# Fitting a nanobody to a lasso peptide biosynthesis B2 protein

A surface made of both helices and strands poses a mixed chemical problem: a binder must cover nonpolar side chains without leaving buried polar groups unpaired. Here that surface belongs to the lasso peptide biosynthesis B2 protein from Bacteroides, and the binder is a nanobody of 112 residues. All structures and effects come from computer prediction, and none has been confirmed by experiment.

Target sequence, possibly one domain of the protein: MRSNRKKVRYLYKFAQISFKEKMFLLEAVYFLLYFEAYLYFASFHSCIKKLQVRNTEMRDNVELLKTVKVAIRRGNKLAFWDNKCLVCSLAARRMLEKRGISSTLHLGVRYASAHEMEAHSWLTVGDFHVTPNTDNSFKEIHQL

Starting nanobody: EVQLVESGGGLVQAGGSLRLSCVASGIGFGMLMMAWYRQPPGNERDWVATIILDVISYADSVKGRFTVSRDNAKNTLYLQMNSLEPEDTATYYCWDLLRKIWGQGTLVTVSS

This is the structural model for those sequences.
Amino acid sequence: MRSNRKKVRYLYKFAQISFKEKMFLLEAVYFLLYFEAYLYFASFHSCIKKLQVRNTEMRDNVELLKTVKVAIRRGNKLAFWDNKCLVCSLAARRMLEKRGISSTLHLGVRYASAHEMEAHSWLTVGDFHVTPNTDNSFKEIHQL
Amino acid sequence: EVQLVESGGGLVQAGGSLRLSCVASGIGFGMLMMAWYRQPPGNERDWVATIILDVISYADSVKGRFTVSRDNAKNTLYLQMNSLEPEDTATYYCWDLLRKIWGQGTLVTVSS
């Protein structure tokens, strides 16, 4: 019963967004699937290479950054699988790279408990967080 | 689904050495952010070392005696343990920080 109500709600929201937003959403879903599969099947070397993807052009376009952020968030909610923070960040980075925007991929760690350390990734363009550093509890250890 | 399998544990005399291995089974994607933990008998798990990409950190109690390394070709994480002491007796686990999965553990016993 809740599953059908959620699906009807998502269909309603999808119909209300603009054509441009629909196209960005479809692109986001494509890259989320692509990177989920890539990280699942790729070797260690290939994973490192993808994490180091670079773009030499920088542009500050807040409207585009917001559009990509929303598209990734919507795509992640529509997926029937759990997308990890890294998959979301890589998908967002690829969408921005296609549009000539350089971004910074951050990797950080925190203690989830006294005996467990966990990692997180997030993506920024300048001060704008395209994918979030959750509650800012992760200590950054590396940038790409 | 990724599973982590530790091996290389066993009985060793104080002052000895062991090398533990942690292999990711089922897929080929890398062990990008990994850690070693240990659980002494009757105690809680303790952090031993972390490797994140190429950055390695150690707990003070093992620094200088233990070394973490990775063999990219074999998709294997290693823990070289030297100058072992009875206090190093524990079940050793590898931990994937991104996937939040534990290995099965391998028992190391150091006799005096």

Numbering is sequential along each chain and follows no antibody scheme. Mutations are always in the binder, mostly in its three variable loops, CDR1 to CDR3. Each variant is made from, and compared with, the running best.

## CDR2 and CDR3 along the target's strands

G30S in CDR1 and I52V in CDR2 are together predicted to be tolerated, with no clear gain. Serine adds a hydrogen bond to the backbone of target A42, while valine keeps isoleucine's contact with target I141 and also meets L107. Binder F29, M33 and L53 each lose a contact as others form, so gains and losses may cancel. The starting design remains the running best.

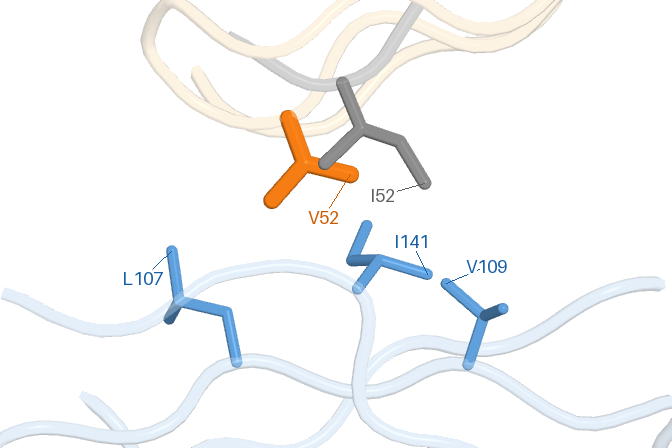
I52V beside target L107, V109 and I141, with the old side chain gray, the new one orange and target residues blue. Throughout, dashed lines are the polar contacts of just the one model drawn; only those that persist from model to model count as bonds in the text.

The CDR2 variant L53Y is predicted to bind better. Leucine lies against target L107 and H142; tyrosine spans target F44, H45, H142 and L144 and hydrogen bonds to H45. A larger ring with a polar tip seems suited to bridging helix and strand. This variant becomes the running best.

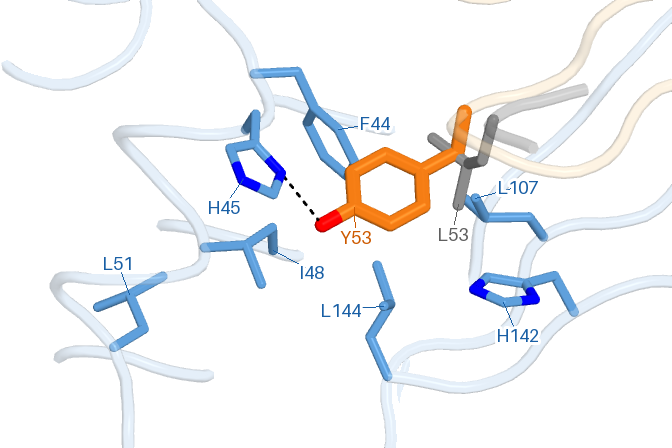
L53Y among target F44, H45, I48, L51, L107, H142 and L144.

L97Y, in CDR3, is also expected to help and is carried forward. Leucine covers target M117, E118 and A119, with a backbone hydrogen bond to A119. Tyrosine still rests on E118 and A119 but bonds to the backbone of M117, plausibly a good way to cover a strand while satisfying its polar edge. Framework contacts shift too, with binder D46 gaining target H115 and binder W47 gaining target Y111.

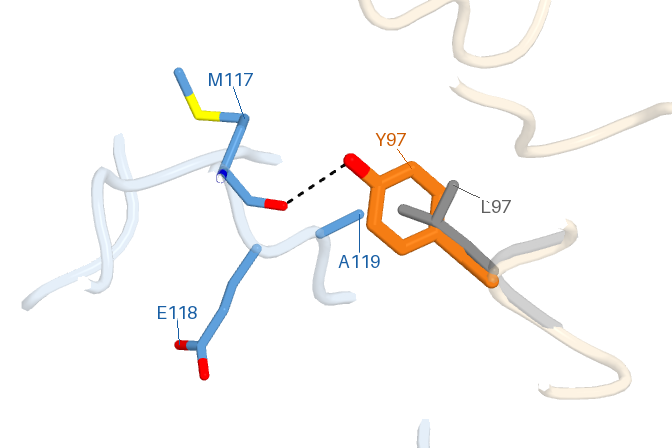
L97Y with target M117, E118 and A119, the old binder superimposed on the new pose.

D54G, in CDR2, is predicted to be severely damaging and is discarded. The aspartate has no consistent target contact, yet with glycine the binder cannot be placed reliably. Contacts do not explain this, although glycine might loosen the loop beside binder Y53.

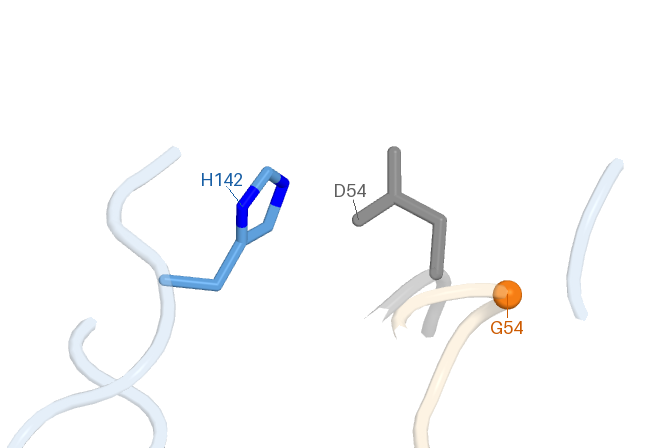
D54G near target H142.

The CDR3 variant Y97D is a poorer predicted binder, so tyrosine stays. Aspartate only grazes target A119, giving up the packing on E118 and the hydrogen bond to M117. It is probably too short to cover the strand, and its charge is a poor match for target E118.

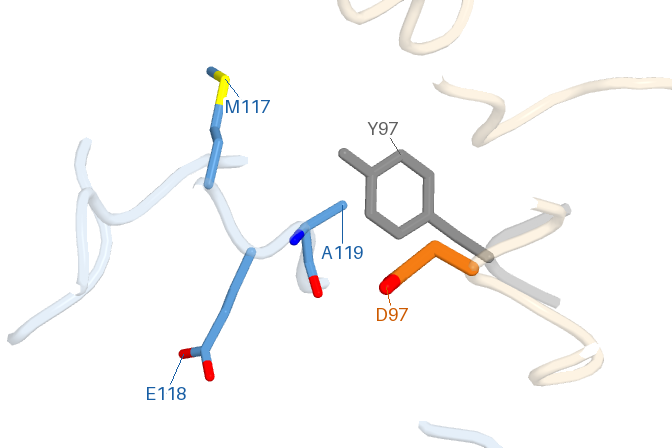
Y97D beside target M117, E118 and A119.

## The loops facing helix and strand

R99Q, in CDR3, leaves predicted binding about the same and is not kept. In the running best, arginine hydrogen bonds to the backbone of target L39, whereas glutamine merely brushes target K84. That bond and the positive charge appear dispensable.

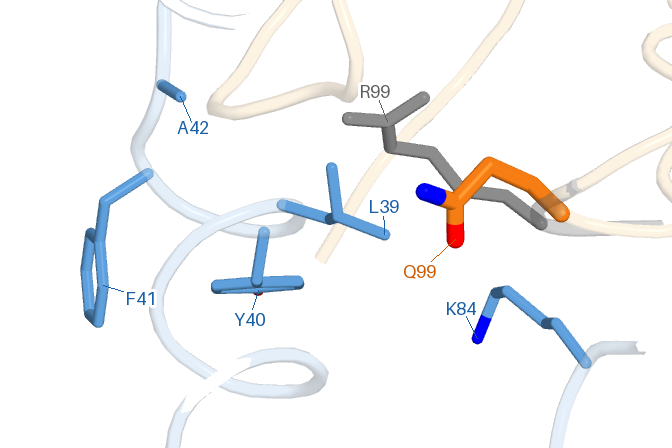
R99Q with target L39, Y40, F41, A42 and K84.

Y53R, in CDR2, is predicted to bind far worse and is dropped. Tyrosine sits against target F44, H142 and L144, while arginine yields no dependable model of the complex. This largely nonpolar patch accepts leucine and prefers tyrosine, so burying a charge there is the likely difficulty.

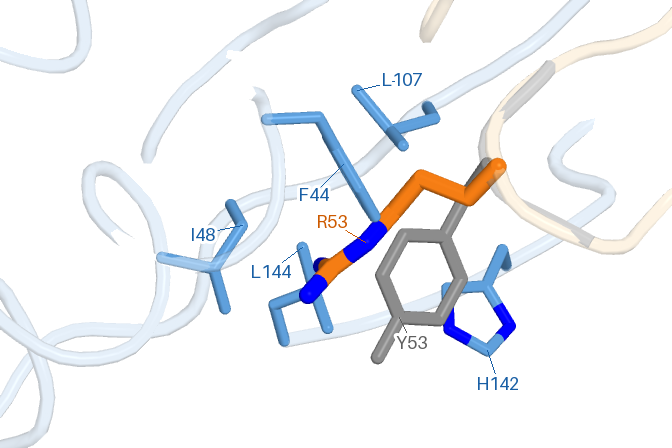
Y53R superimposed on the earlier pose, with target F44, I48, L107, H142 and L144.

The CDR1 mutation F29Y is predicted to be neutral, and the running best stands. Phenylalanine skims target Y40, F41 and A42; tyrosine skims A42, S43 and F44. With either ring so loosely engaged, an added hydroxyl apparently has little to offer.

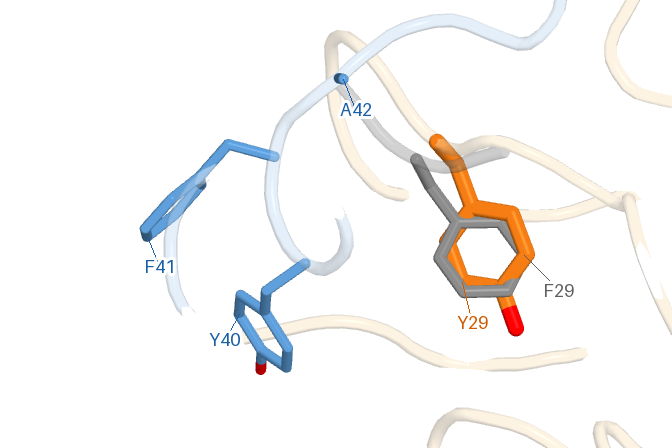
F29Y near target Y40, F41 and A42.

The CDR3 pair L98F and R99I is roughly level by the score and is not adopted. Position 98 trades target L86 for L39, Y40, K84 and V87, while position 99 trades its hydrogen bond to L39 for packing on Y40. Wider contact need not mean better predicted binding, and the two effects cannot be separated.

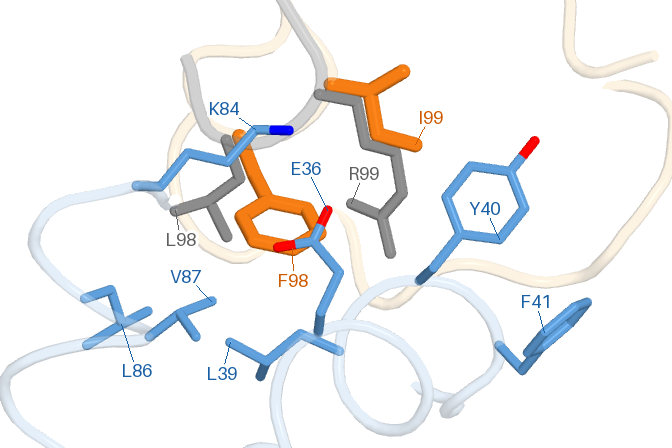
L98F and R99I among target E36, L39, Y40, F41, K84, L86 and V87.

I52N, in CDR2, is expected to hurt greatly and is rejected. Isoleucine nestles against target L107, A119 and I141, and with asparagine no credible pose emerges. These nonpolar side chains offer an amide no hydrogen bonds, which probably explains why valine is accepted here and asparagine is not.

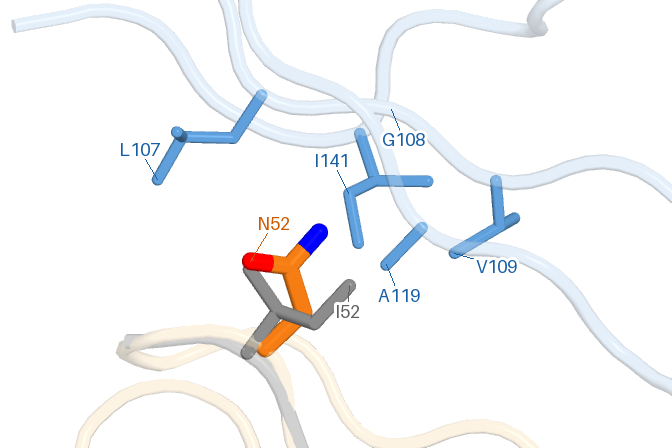
I52N superimposed on the earlier pose, with target L107, G108, V109, A119 and I141.

V55I, also in CDR2, is far inferior by the score, so valine stays. Valine contacts target I141 and H142, but the isoleucine variant has no trustworthy placement. Crowding is possible, though the contacts do not show why one extra carbon should cost so much.

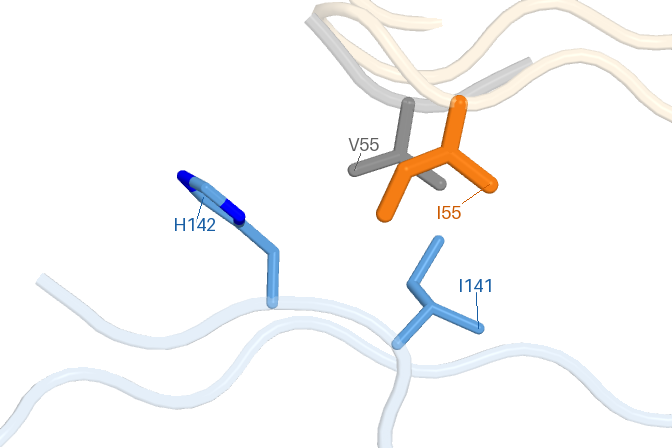
V55I beside target I141 and H142.

In CDR3, Y97S is predicted to bind much worse and is set aside. Tyrosine's packing on target E118 and A119 and its bond to M117 give way to an uncertain pose. Serine has a hydroxyl too, but presumably lacks the necessary reach and bulk, consistent with the result for aspartate.

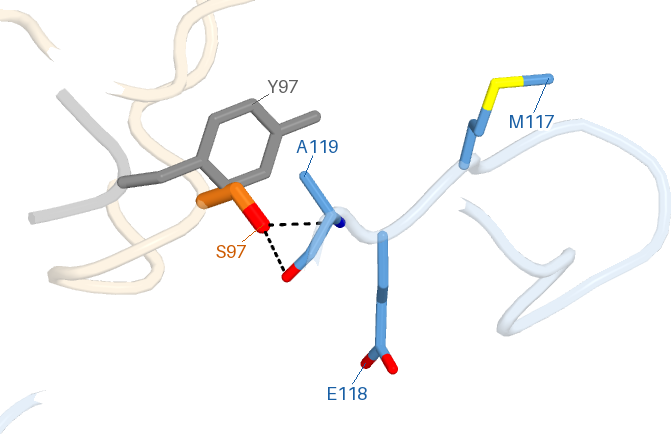
Y97S beside target M117, E118 and A119.

## The central surface and its borders

M33W, in CDR1, is predicted to be advantageous and joins the running best. Methionine at this stage touches only target A119. Tryptophan reaches target C85, L86, L107, A119, H120 and S121, and binder Y53 gains contact with target L107. The broad, rigid indole seems to fill space between helix and strands that methionine leaves open.

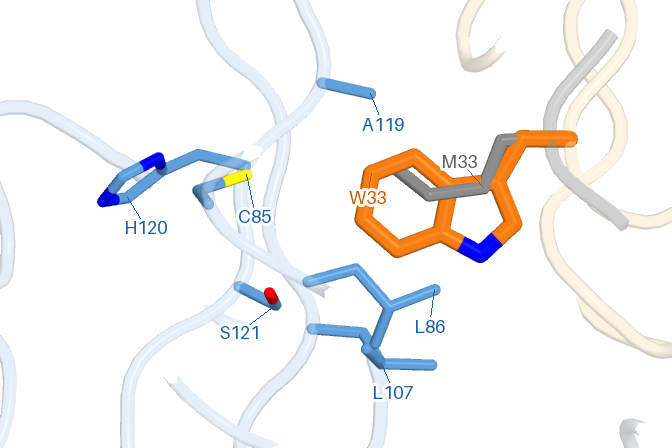
M33W among target C85, L86, L107, A119, H120 and S121.

Combining D54S and S57L in CDR2 gives a better predicted binder, and both are carried forward. Neither original residue contacts the target consistently. The new serine lightly touches target H142, and leucine lies on target V109. Extra nonpolar packing is a plausible cause, but so is removing a charge, and neither mutation can be credited alone. Position 54 evidently need not be aspartate.

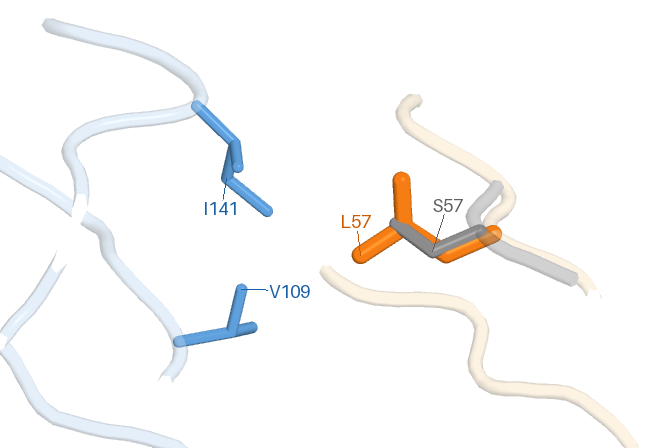
S57L beside target V109 and I141.

The CDR2 mutation I52L is predicted to be tolerated without benefit, so isoleucine remains. Leucine keeps the contacts with target A119 and I141 but loses L107. Hydrophobic character appears to matter more here than exact branching.

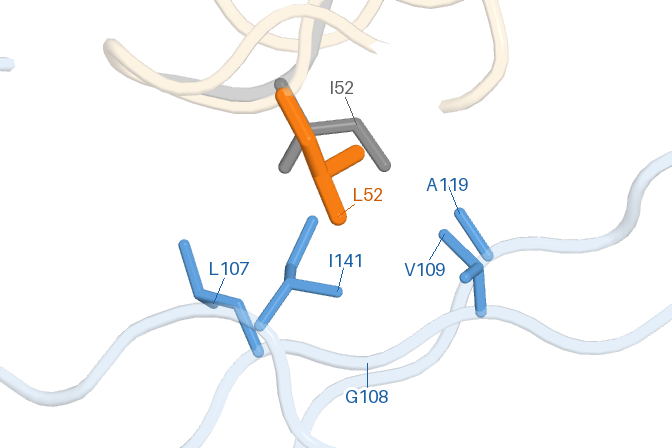
I52L with target L107, G108, V109, A119 and I141.

V55H in CDR2 together with Y97F in CDR3 is predicted to bind worse, and neither is kept. Histidine retains target I141 but loses H142. Phenylalanine still covers target E118 and A119 but, lacking the hydroxyl, makes no bond to M117. Binder W33 also loses target L86. Either mutation, or both, could be responsible.

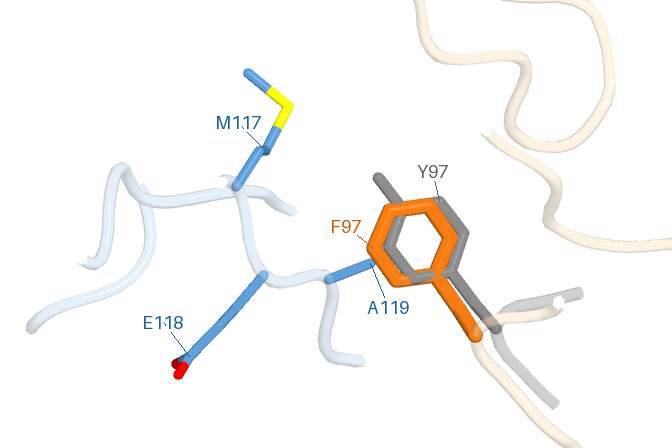
Y97F beside target M117, E118 and A119.

G30T, in CDR1, makes little predicted difference and is not retained. Glycine's backbone hydrogen bonds to that of target A42, whereas threonine has no lasting contact, and binder L32 loses target I48. The bond to A42 seems to contribute little.

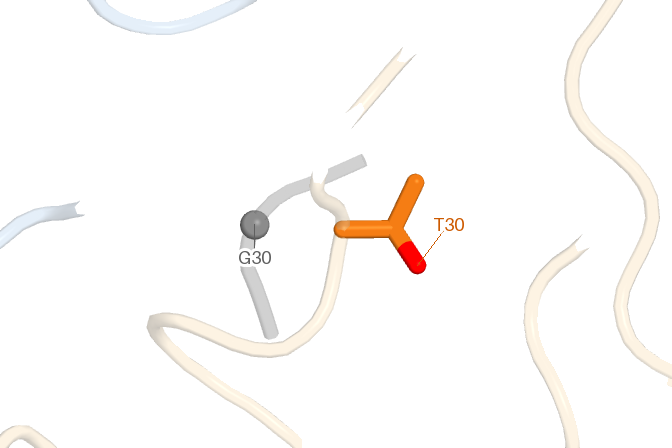
G30T, with the old binder superimposed on the new pose and no target residue close enough to draw.

With R99N in CDR3, predicted binding is again about unchanged, and the running best holds. Arginine bonds to the backbone of target L39 and Y40, while asparagine hardly reaches target K84. As with glutamine, losing the arginine's hydrogen bonding has no evident cost.

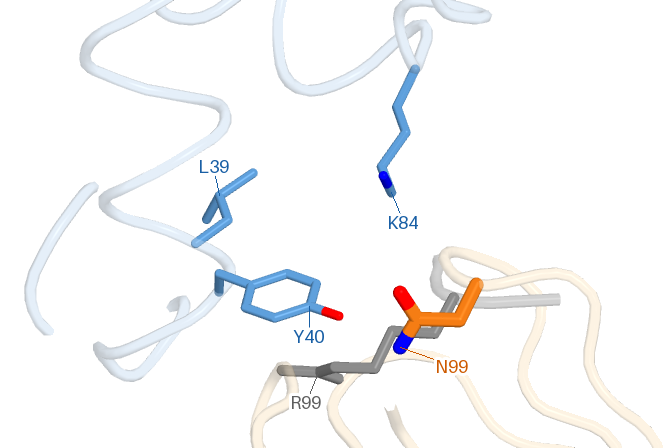
R99N near target L39, Y40 and K84.

## The interface as a whole

The best design overall carries M33W, L53Y, D54S, S57L and L97Y. It is predicted to bind far better than the start, with moderate confidence in the modelled interface.

Final nanobody: EVQLVESGGGLVQAGGSLRLSCVASGIGFGMLWMAWYRQPPGNERDWVATIIYSVILYADSVKGRFTVSRDNAKNTLYLQMNSLEPEDTATYYCWDYLRKIWGQGTLVTVSS

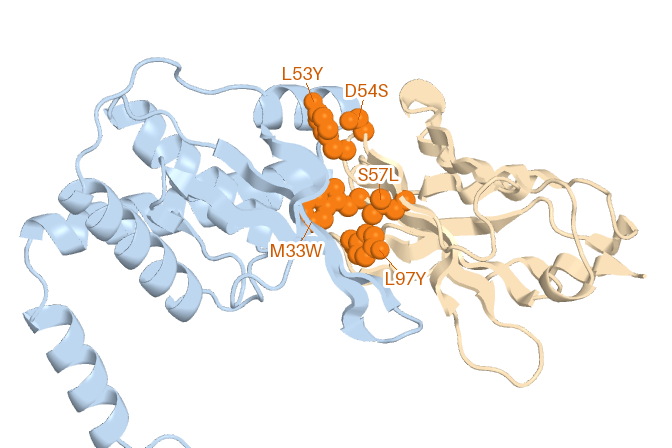
The final complex, with the target pale blue, the binder pale orange and side chains that differ from the start as orange spheres.

The predictions favor aromatic side chains at three binder positions. Tryptophan at 33 covers the region from target C85 and L86 to L107 and A119. Tyrosine at 53 bridges target I48 and L51 to H142 and L144, and in the final model hydrogen bonds to target Q52. Tyrosine at 97 covers target E118 and A119 and bonds to the backbone of M117.

Around these, the predictions favor an aliphatic residue at binder position 52 against target L107, A119 and I141, valine at 55, and serine at 54 paired with leucine at 57. Binder framework residues also contact target F44, Y111 and H115 to M117, though their importance is untested. Binder positions 29, 30 and 99 accept the substitutions tried without gain. The choices predicted to hurt, and so to avoid, are asparagine at 52, arginine at 53, glycine at 54, isoleucine at 55, short polar side chains at 97, and histidine at 55 combined with phenylalanine at 97.